# A minibinder against a thiamine-binding protein domain from Peptoniphilus

The target is a thiamine-binding protein domain-containing protein from Peptoniphilus, possibly represented by a single domain: MKISVAIQILPTTKEGTTESVVQVVDRVIEYIQSEKVDYVVTPFETVIELDDFDKAFEILKNCVKLAGEISEQVACYSKTFYSEKGILTIEEKTGKYQG

The starting design is a 94-residue minibinder: SENERLLREMERELREAAREAKSVYYFGIALGQIAQKYGQKLDFSNAKDIERFTEIIEEAVDEFLARVPGKYAAMLRQKGKELAQQIIAPKLSQ

Backbone model:
Amino acid sequence: MKISVAIQILPTTKEGTTESVVQVVDRVIEYIQSEKVDYVVTPFETVIELDDFDKAFEILKNCVKLAGEISEQVACYSKTFYSEKGILTIEEKTGKYQG
Amino acid sequence: SENERLLREMERELREAAREAKSVYYFGIALGQIAQKYGQKLDFSNAKDIERFTEIIEEAVDEFLARVPGKYAAMLRQKGKELAQQIIAPKLSQ
Repeated sequence: MKISVAIQILPTTKEGTTESVVQVVDRVIEYIQSEKVDYVVTPFETVIELDDFDKAFEILKNCVKLAGEISEQVACYSKTFYSEKGILTIEEKTGKYQG
Repeated sequence: SENERLLREMERELREAAREAKSVYYFGIALGQIAQKYGQKLDFSNAKDIERFTEIIEEAVDEFLARVPGKYAAMLRQKGKELAQQIIAPKLSQ
């Protein structure tokens, strides 16, 4: 794959509880699942992997907007890795840390 | 001061999350949510407060890992450090 985006959504919810934040994050993960891209959920972020640079950022945009529609405000921290020749896959990266 | 009060509250909430979280996923979300909540309120003009904010996050990660050691330890420590930097940096550039 040519691009990987790590997406960390930190919503501020009306309830202000961790449980309400988990619900927002779960909704964002469900959206990512609907896009049918390679992804992995980690303790702090969801990493997506694909070839289409513009689609990767469309997915990131939609994650932030979705979270913002169901939260008071959203902080998003992301990391992008890109190589025209290709990057390590999610499987190659996570296989190193899976026991 | 207001920062001192906020940092004590943050420490209290994070230590509770570290003791009570049932999974690494839940703890990761709780850590990010609590750190972001207090990071928005804190004034980071003082290096001592930056250091304390970061220390509170790292201590909570270590407290959680004392209960749930294993394959995620290196990831959690790294992400804790990154989380503190990610919250602080934008406020310094404003």

The site on the target combines a helical face (Thr18 to Ile29), a loop bearing Pro43 and Phe44, and strands that present Leu10, Glu45, Ala75, Tyr77 and Lys79. The binder meets it with helices 2 and 4. All structures and binding outcomes here are computed predictions, and none comes from an assay. Each trial mutates the working design, the best so far, and is compared with it.

## The strands and the helical face

Carrying p.Glu82Arg and p.Ile87Thr, the binder is predicted to be severely impaired relative to the starting design. Its Glu82 originally forms a salt bridge with target Lys79, and its Ile87 grazes target Tyr77. The variant cannot be placed reliably. Repulsion between arginine and the target lysine is plausible, though the two mutations cannot be separated.

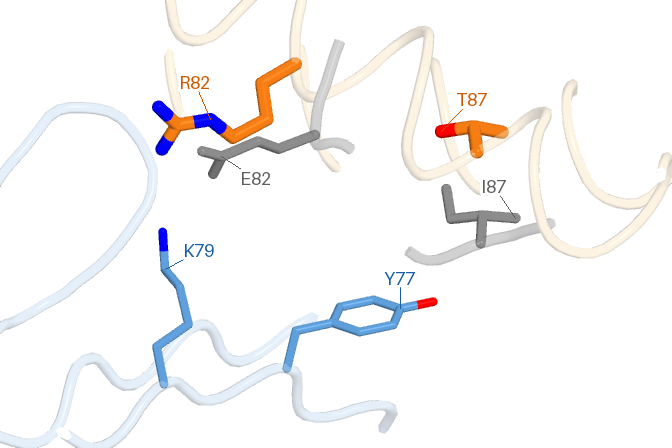
The mutations p.Glu82Arg and p.Ile87Thr beside target Tyr77 and Lys79, with old side chains gray, new ones orange and target residues blue. The close-ups each come from a single predicted structure, whose polar contacts are dashed; the text goes by what most predictions agree on, which may be fewer bonds.

Here p.Tyr25Lys and p.Tyr26Ser are examined, and predicted binding is diminished. In the working design, Tyr25 lies against target Ile29 and Val41 and hydrogen-bonds to Asp26, while binder Tyr26 covers target Thr18 and Val22 and bonds to Glu19. No dependable pose emerges for the variant, so a cost from lost aromatic packing is only an inference.

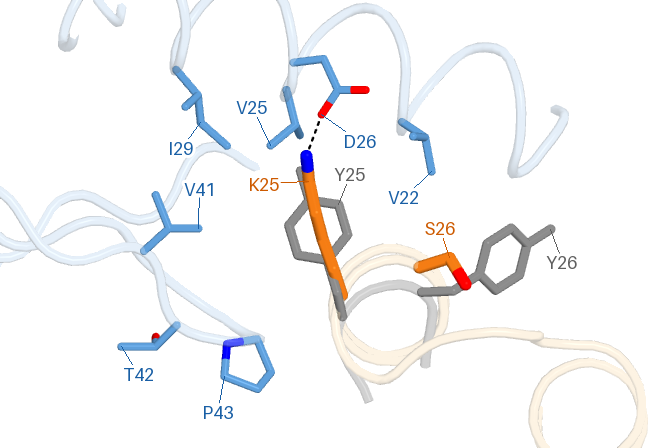
The mutations p.Tyr25Lys and p.Tyr26Ser, with target Val22, Asp26, Ile29 and Val41.

In the event of p.Tyr72Phe and p.Gln86Arg, affinity is expected to decrease. Binder Tyr72 normally rests on target Pro43, and binder Gln86 on target Tyr77. One mutation removes a hydroxyl and the other adds a positive charge, but the modelled complex is too uncertain to show which matters.

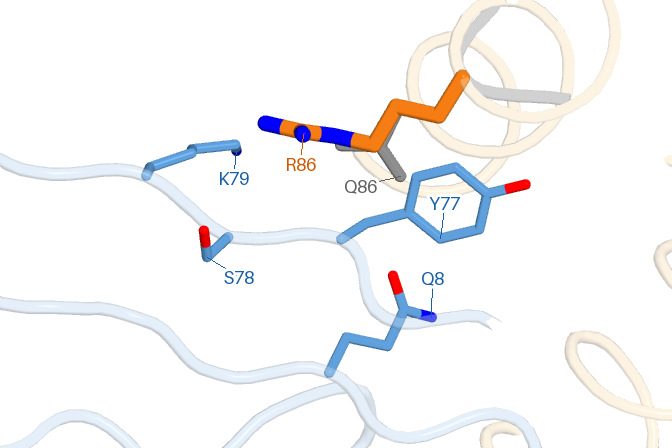
The mutation p.Gln86Arg laid onto the earlier design's pose, with target Gln8, Tyr77 and Lys79.

With p.Gln40Asn and p.Leu83Ile, the binder is impaired in computed binding. Beforehand, its Gln40 hydrogen-bonds to target Gln73, and its Leu83 brushes target Gln8 and Leu10. A shorter amide may fail to reach, and β-branched isoleucine may suit the helix less well, but there is no trustworthy pose to check either idea.

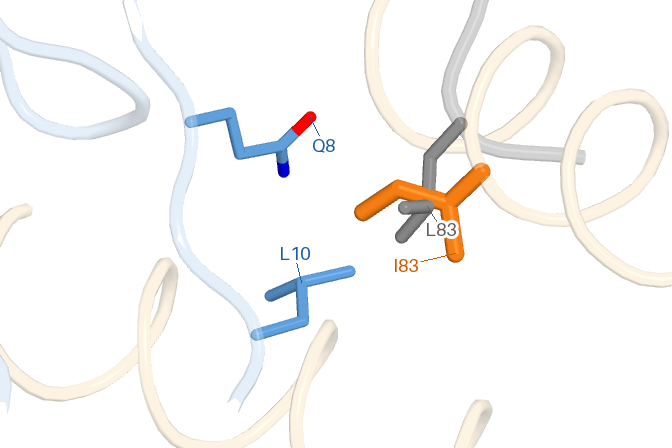
The mutation p.Leu83Ile, with target Gln8 and Leu10.

This trial examines p.Tyr26Thr with p.Glu82Gln. Predicted binding is essentially unaffected. Binder Thr26 only skims target Thr18 and Val22, without the tyrosine's bond to Glu19, and binder Gln82 trades the salt bridge to target Lys79 for a faint contact. Elsewhere, binder Gln86 gains a hydrogen bond to target Gln8, while binder Tyr72 leaves target Pro43. Both the ring at 26 and the salt bridge appear dispensable in this combination, although the variant is not adopted.

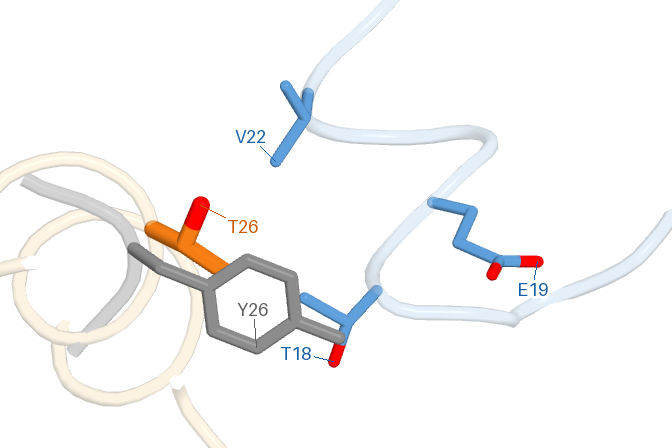
The mutation p.Tyr26Thr, with target Thr18, Glu19 and Val22.

## Helix 2 beside target Pro43 and Phe44

Given p.Gly28Arg and p.Gln36Asn, affinity is predicted to fall. Binder Gly28 lies just within reach of target Pro43 and Phe44, and binder Gln36 contacts target Leu10 and Ala75 while hydrogen-bonding to Tyr77. The variant's placement is unresolved. Arginine may crowd the loop, and asparagine may be too short to replace glutamine.

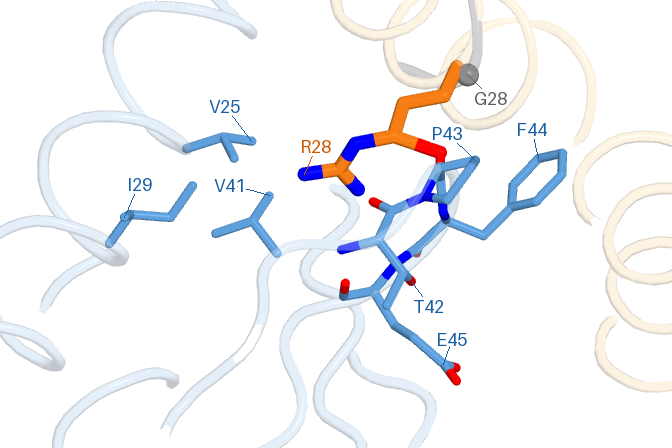
The mutation p.Gly28Arg, with target residues including Pro43, Phe44 and Glu45.

Carrying p.Val24Ile and p.Leu31Asp, the binder is greatly impaired in modelled binding. In the working design, Val24 meets target Pro43 and binder Leu31 meets target Phe44. No reliable complex is obtained for the variant. Burying a carboxylate against a phenyl ring seems a likelier penalty than slightly enlarging valine, but neither is tested alone.

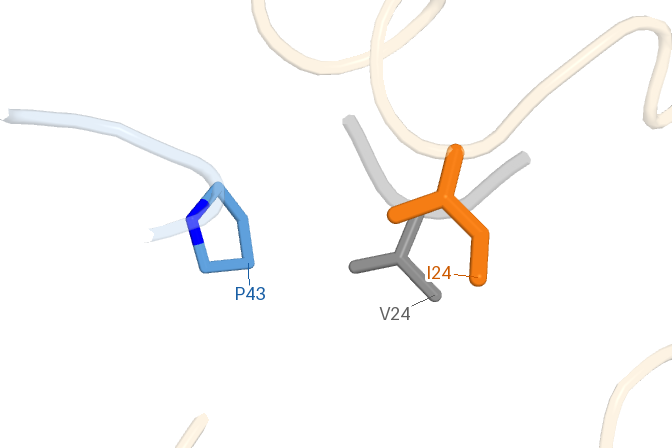
The mutation p.Val24Ile laid onto the earlier design's pose, with target Pro43.

Here p.Val24Pro and p.Pro90Ala are examined. Predicted binding is enhanced, and both enter the working design. Binder Pro24 keeps the valine's contact with target Pro43, and binder Ala90 lightly touches target Tyr77, where proline had no steady contact. These small differences hardly explain the gain. The backbone may benefit, since proline is well tolerated near the start of a helix but disruptive further along.

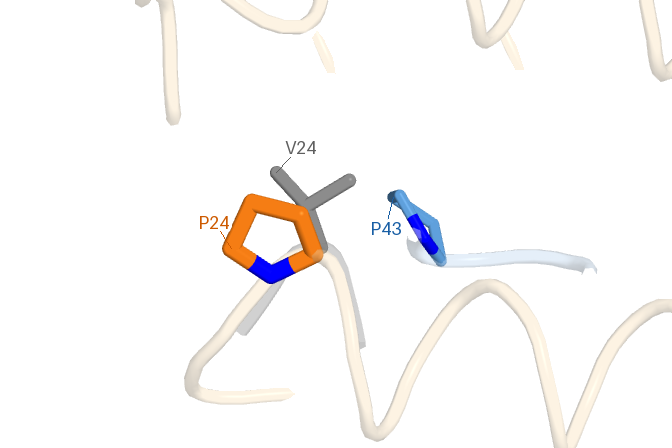
The mutation p.Val24Pro, with target Pro43.

## Polar contacts across the strands

In the event of p.Tyr26Ser and p.Lys79Asn, computed affinity decreases. Binder position 26 loses its packing against target Val22 and merely grazes Thr18. Binder Lys79 had touched target Phe44 and paired with Glu45, while lying near the target's own Lys79. Asparagine keeps only the Phe44 contact, shedding attraction along with repulsion. Either mutation could account for the loss.

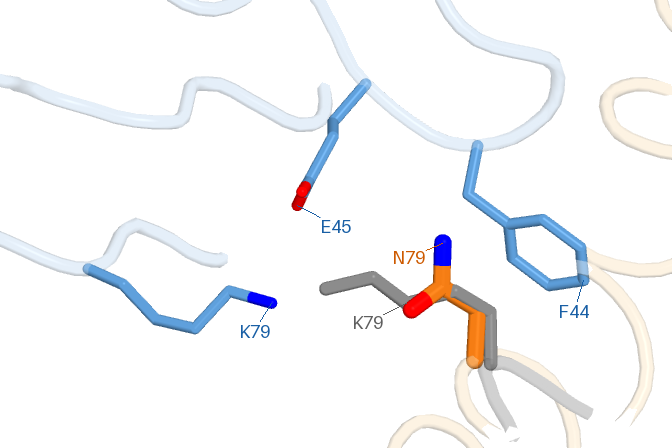
The binder mutation p.Lys79Asn, with target Phe44, Glu45 and Lys79.

Bearing p.Lys37Arg and p.Lys79Gln, the binder is improved in predicted binding, and both are carried forward. Binder position 37 has no steady target contact before or after. Binder Gln79 stays against target Phe44 and replaces the salt bridge to Glu45 with a hydrogen bond, and binder Leu83 gains contact with target Tyr77. Glutamine plausibly avoids repulsion from target Lys79 while reaching a partner that asparagine misses, although Arg37 may also contribute.

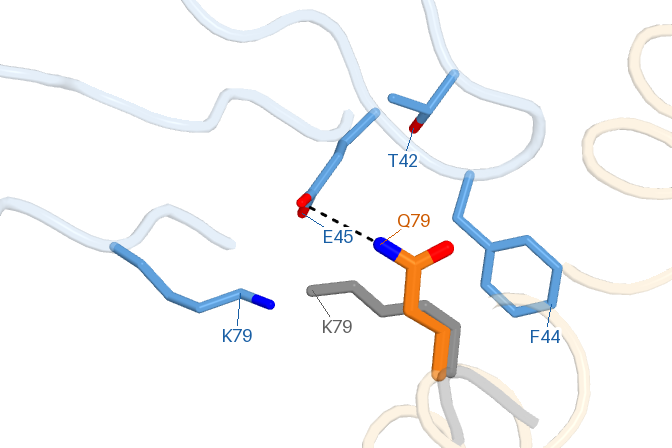
The binder mutation p.Lys79Gln, with target Thr42, Phe44, Glu45 and Lys79.

Under examination next are p.Leu31His and p.Gln36Glu. Modelled binding is diminished. Binder His31 still meets target Phe44, binder Glu36 retains the contacts with target Leu10, Ala75 and Tyr77, and binder Gln40 regains its bond to target Gln73. The contacts thus leave the decline unexplained. Stripping water from more polar groups at largely nonpolar surfaces may be the cost.

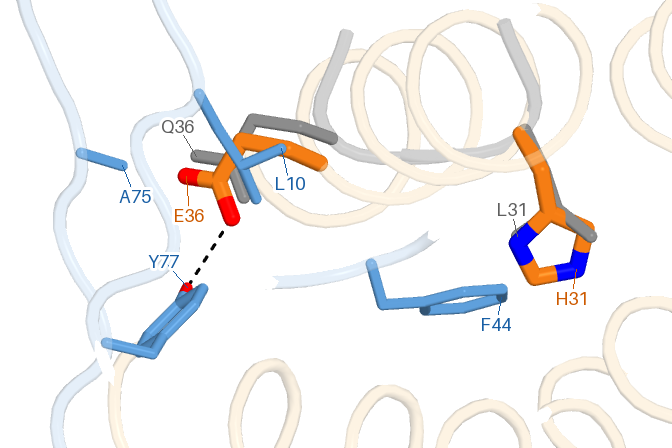
The mutations p.Gln36Glu and p.Leu31His, with target Leu10, Phe44, Ala75 and Tyr77.

Should p.Gln33Ala accompany p.Gln36Glu, affinity is expected to decrease. Binder position 33 still touches target Val21, and position 36 keeps its partners. Binder Gln40 again bonds to target Gln73, but binder Leu83 loses target Tyr77. The recurrence of Glu36 in an unfavorable pair suggests, without proving, that this patch prefers a neutral amide.

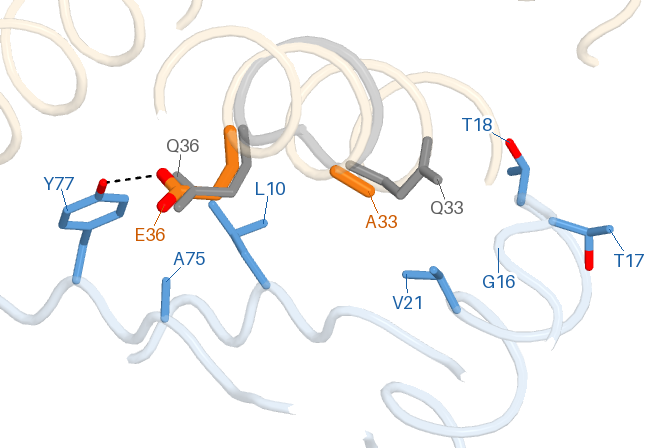
The mutations p.Gln36Glu and p.Gln33Ala, with target Leu10, Val21, Ala75 and Tyr77.

## Packing around the target loop

Carrying p.Pro24Ser and p.Leu83Ala, the binder is predicted to bind less well than the working design. Its Ser24 still meets target Pro43. Its Leu83 had spanned target Phe44 and Tyr77, whereas alanine reaches only Phe44. Reduced nonpolar coverage or lost proline rigidity may outweigh a new hydrogen bond from binder Gln79 to the backbone of target Phe44.

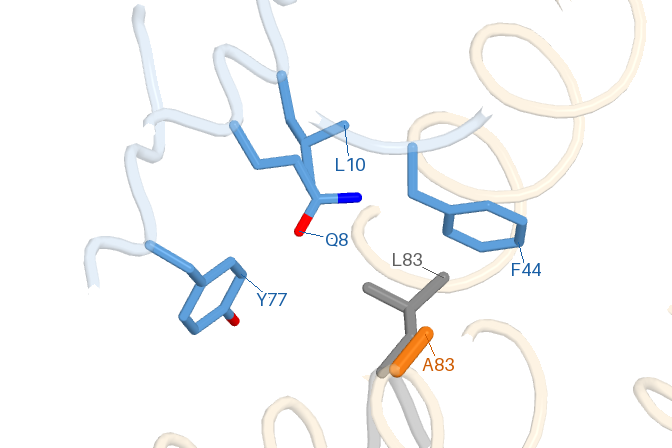
The mutation p.Leu83Ala, with target Gln8, Leu10, Phe44 and Tyr77.

Here p.Pro24Arg and p.Gly28Asn are examined, and computed binding is sharply diminished. Binder Arg24 scarcely reaches target Pro43, while binder Asn28 presses against target Pro43 and Phe44, which glycine only grazed. Binder Tyr25, Met75 and Leu76 lose their contacts with target Val41, Thr42 and Pro43, respectively. The added bulk may wedge the surfaces apart.

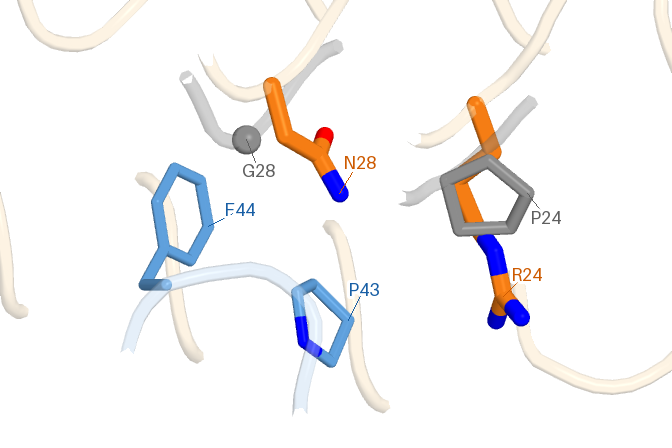
The mutations p.Gly28Asn and p.Pro24Arg, with target Pro43 and Phe44.

In the event of p.Gly28Ala, p.Met75Ser and p.Leu76Met, affinity is predicted to increase, and all three join the working design. Binder Ala28 settles against target Pro43 and Phe44, and binder Met76 covers the same pair as leucine did. Binder Ser75 gives up the methionine's contact with target Thr42, and binder Gln36 loses target Leu10. A better fit around the loop is plausible, but no single mutation can be credited.

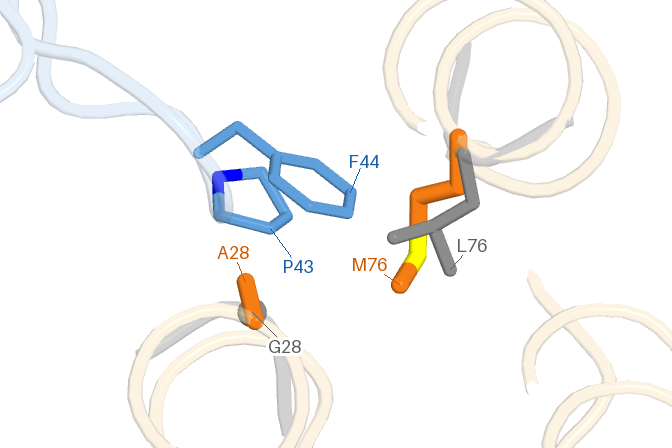
The mutations p.Leu76Met and p.Gly28Ala, with target Pro43 and Phe44.

With p.Ala28Gly and p.Asp62Glu, the binder is about unchanged in predicted binding, so the working design stands. Glycine again only brushes target Pro43 and Phe44, and binder Gln36 recovers target Leu10. Binder position 62, on helix 3, makes no steady target contact in either form. Unless Glu62 compensates, the Ala28 methyl adds little, which points toward positions 75 and 76 for the preceding gain.

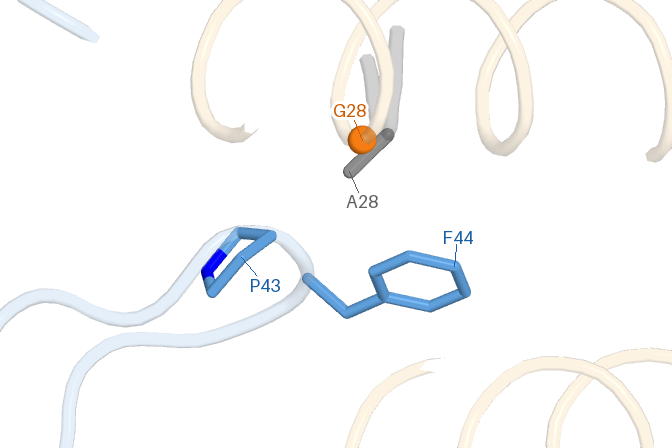
The mutation p.Ala28Gly, with target Pro43 and Phe44.

This trial examines p.Tyr25Trp and p.Met76Tyr. Predicted binding is diminished. Binder Tyr25 had lain against target Val25, Ile29 and Val41 and bonded to Asp26, whereas tryptophan meets target Val22 and Pro43 instead. Binder Tyr76 remains on the loop, but binder Pro24 and Tyr72 lose target Pro43, and binder Gln79 loses its bond to target Glu45. The larger rings seem to shift the interface, and contacts gained by binder Gln33 and Gln36 with target Thr18 and Leu10 do not make up for it.

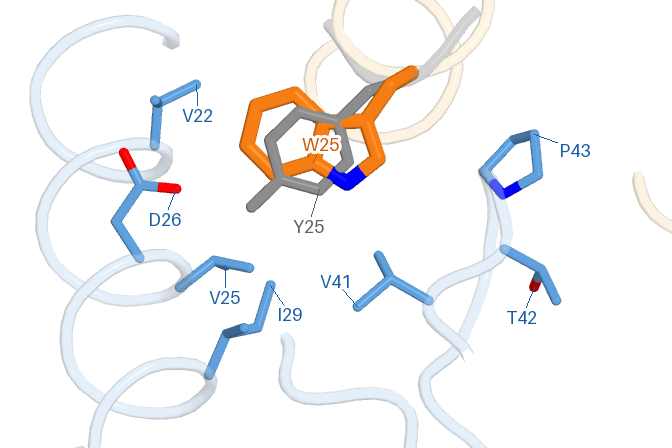
The mutation p.Tyr25Trp, with target Val22, Val25, Asp26, Ile29, Val41 and Pro43.

## The interface as a whole

The best design carries p.Val24Pro, p.Gly28Ala, p.Lys37Arg, p.Met75Ser, p.Leu76Met, p.Lys79Gln and p.Pro90Ala. Its interface is modelled with confidence, and it is predicted to bind far better than the starting design.

Its sequence is: SENERLLREMERELREAAREAKSPYYFAIALGQIAQRYGQKLDFSNAKDIERFTEIIEEAVDEFLARVPGKYAASMRQQGKELAQQIIAAKLSQ

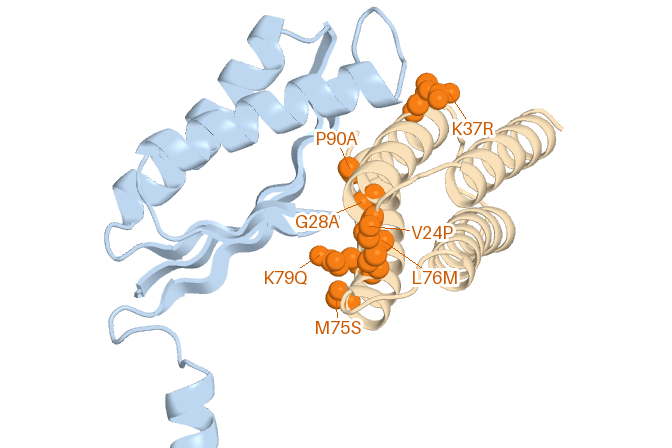
The final complex, with the target pale blue, the binder pale orange and side chains that differ from the start as orange spheres.

The predictions favor a close, largely nonpolar enclosure of target Pro43 and Phe44. On the binder, this means proline at 24, alanine or glycine at 28, leucine at 31 and methionine at 76, accompanied by serine at 75. Against the target's helical face they favor Tyr25, which combines packing with a hydrogen bond to target Asp26. Binder Ile29 supplies further nonpolar contact but is never varied, and position 26 can tolerate threonine.

Across the strands, the favored binder has neutral amides of glutamine's length at 36 and 79, reaching target Tyr77 and Glu45, and leucine at 83. Because mutations are always tested together, the cautions remain inferences. The predictions argue against bulk at binder position 28, larger rings at 25 and 76, polar or charged groups at 31, a carboxylate at 36, shortened amides, and positive charge facing target Lys79.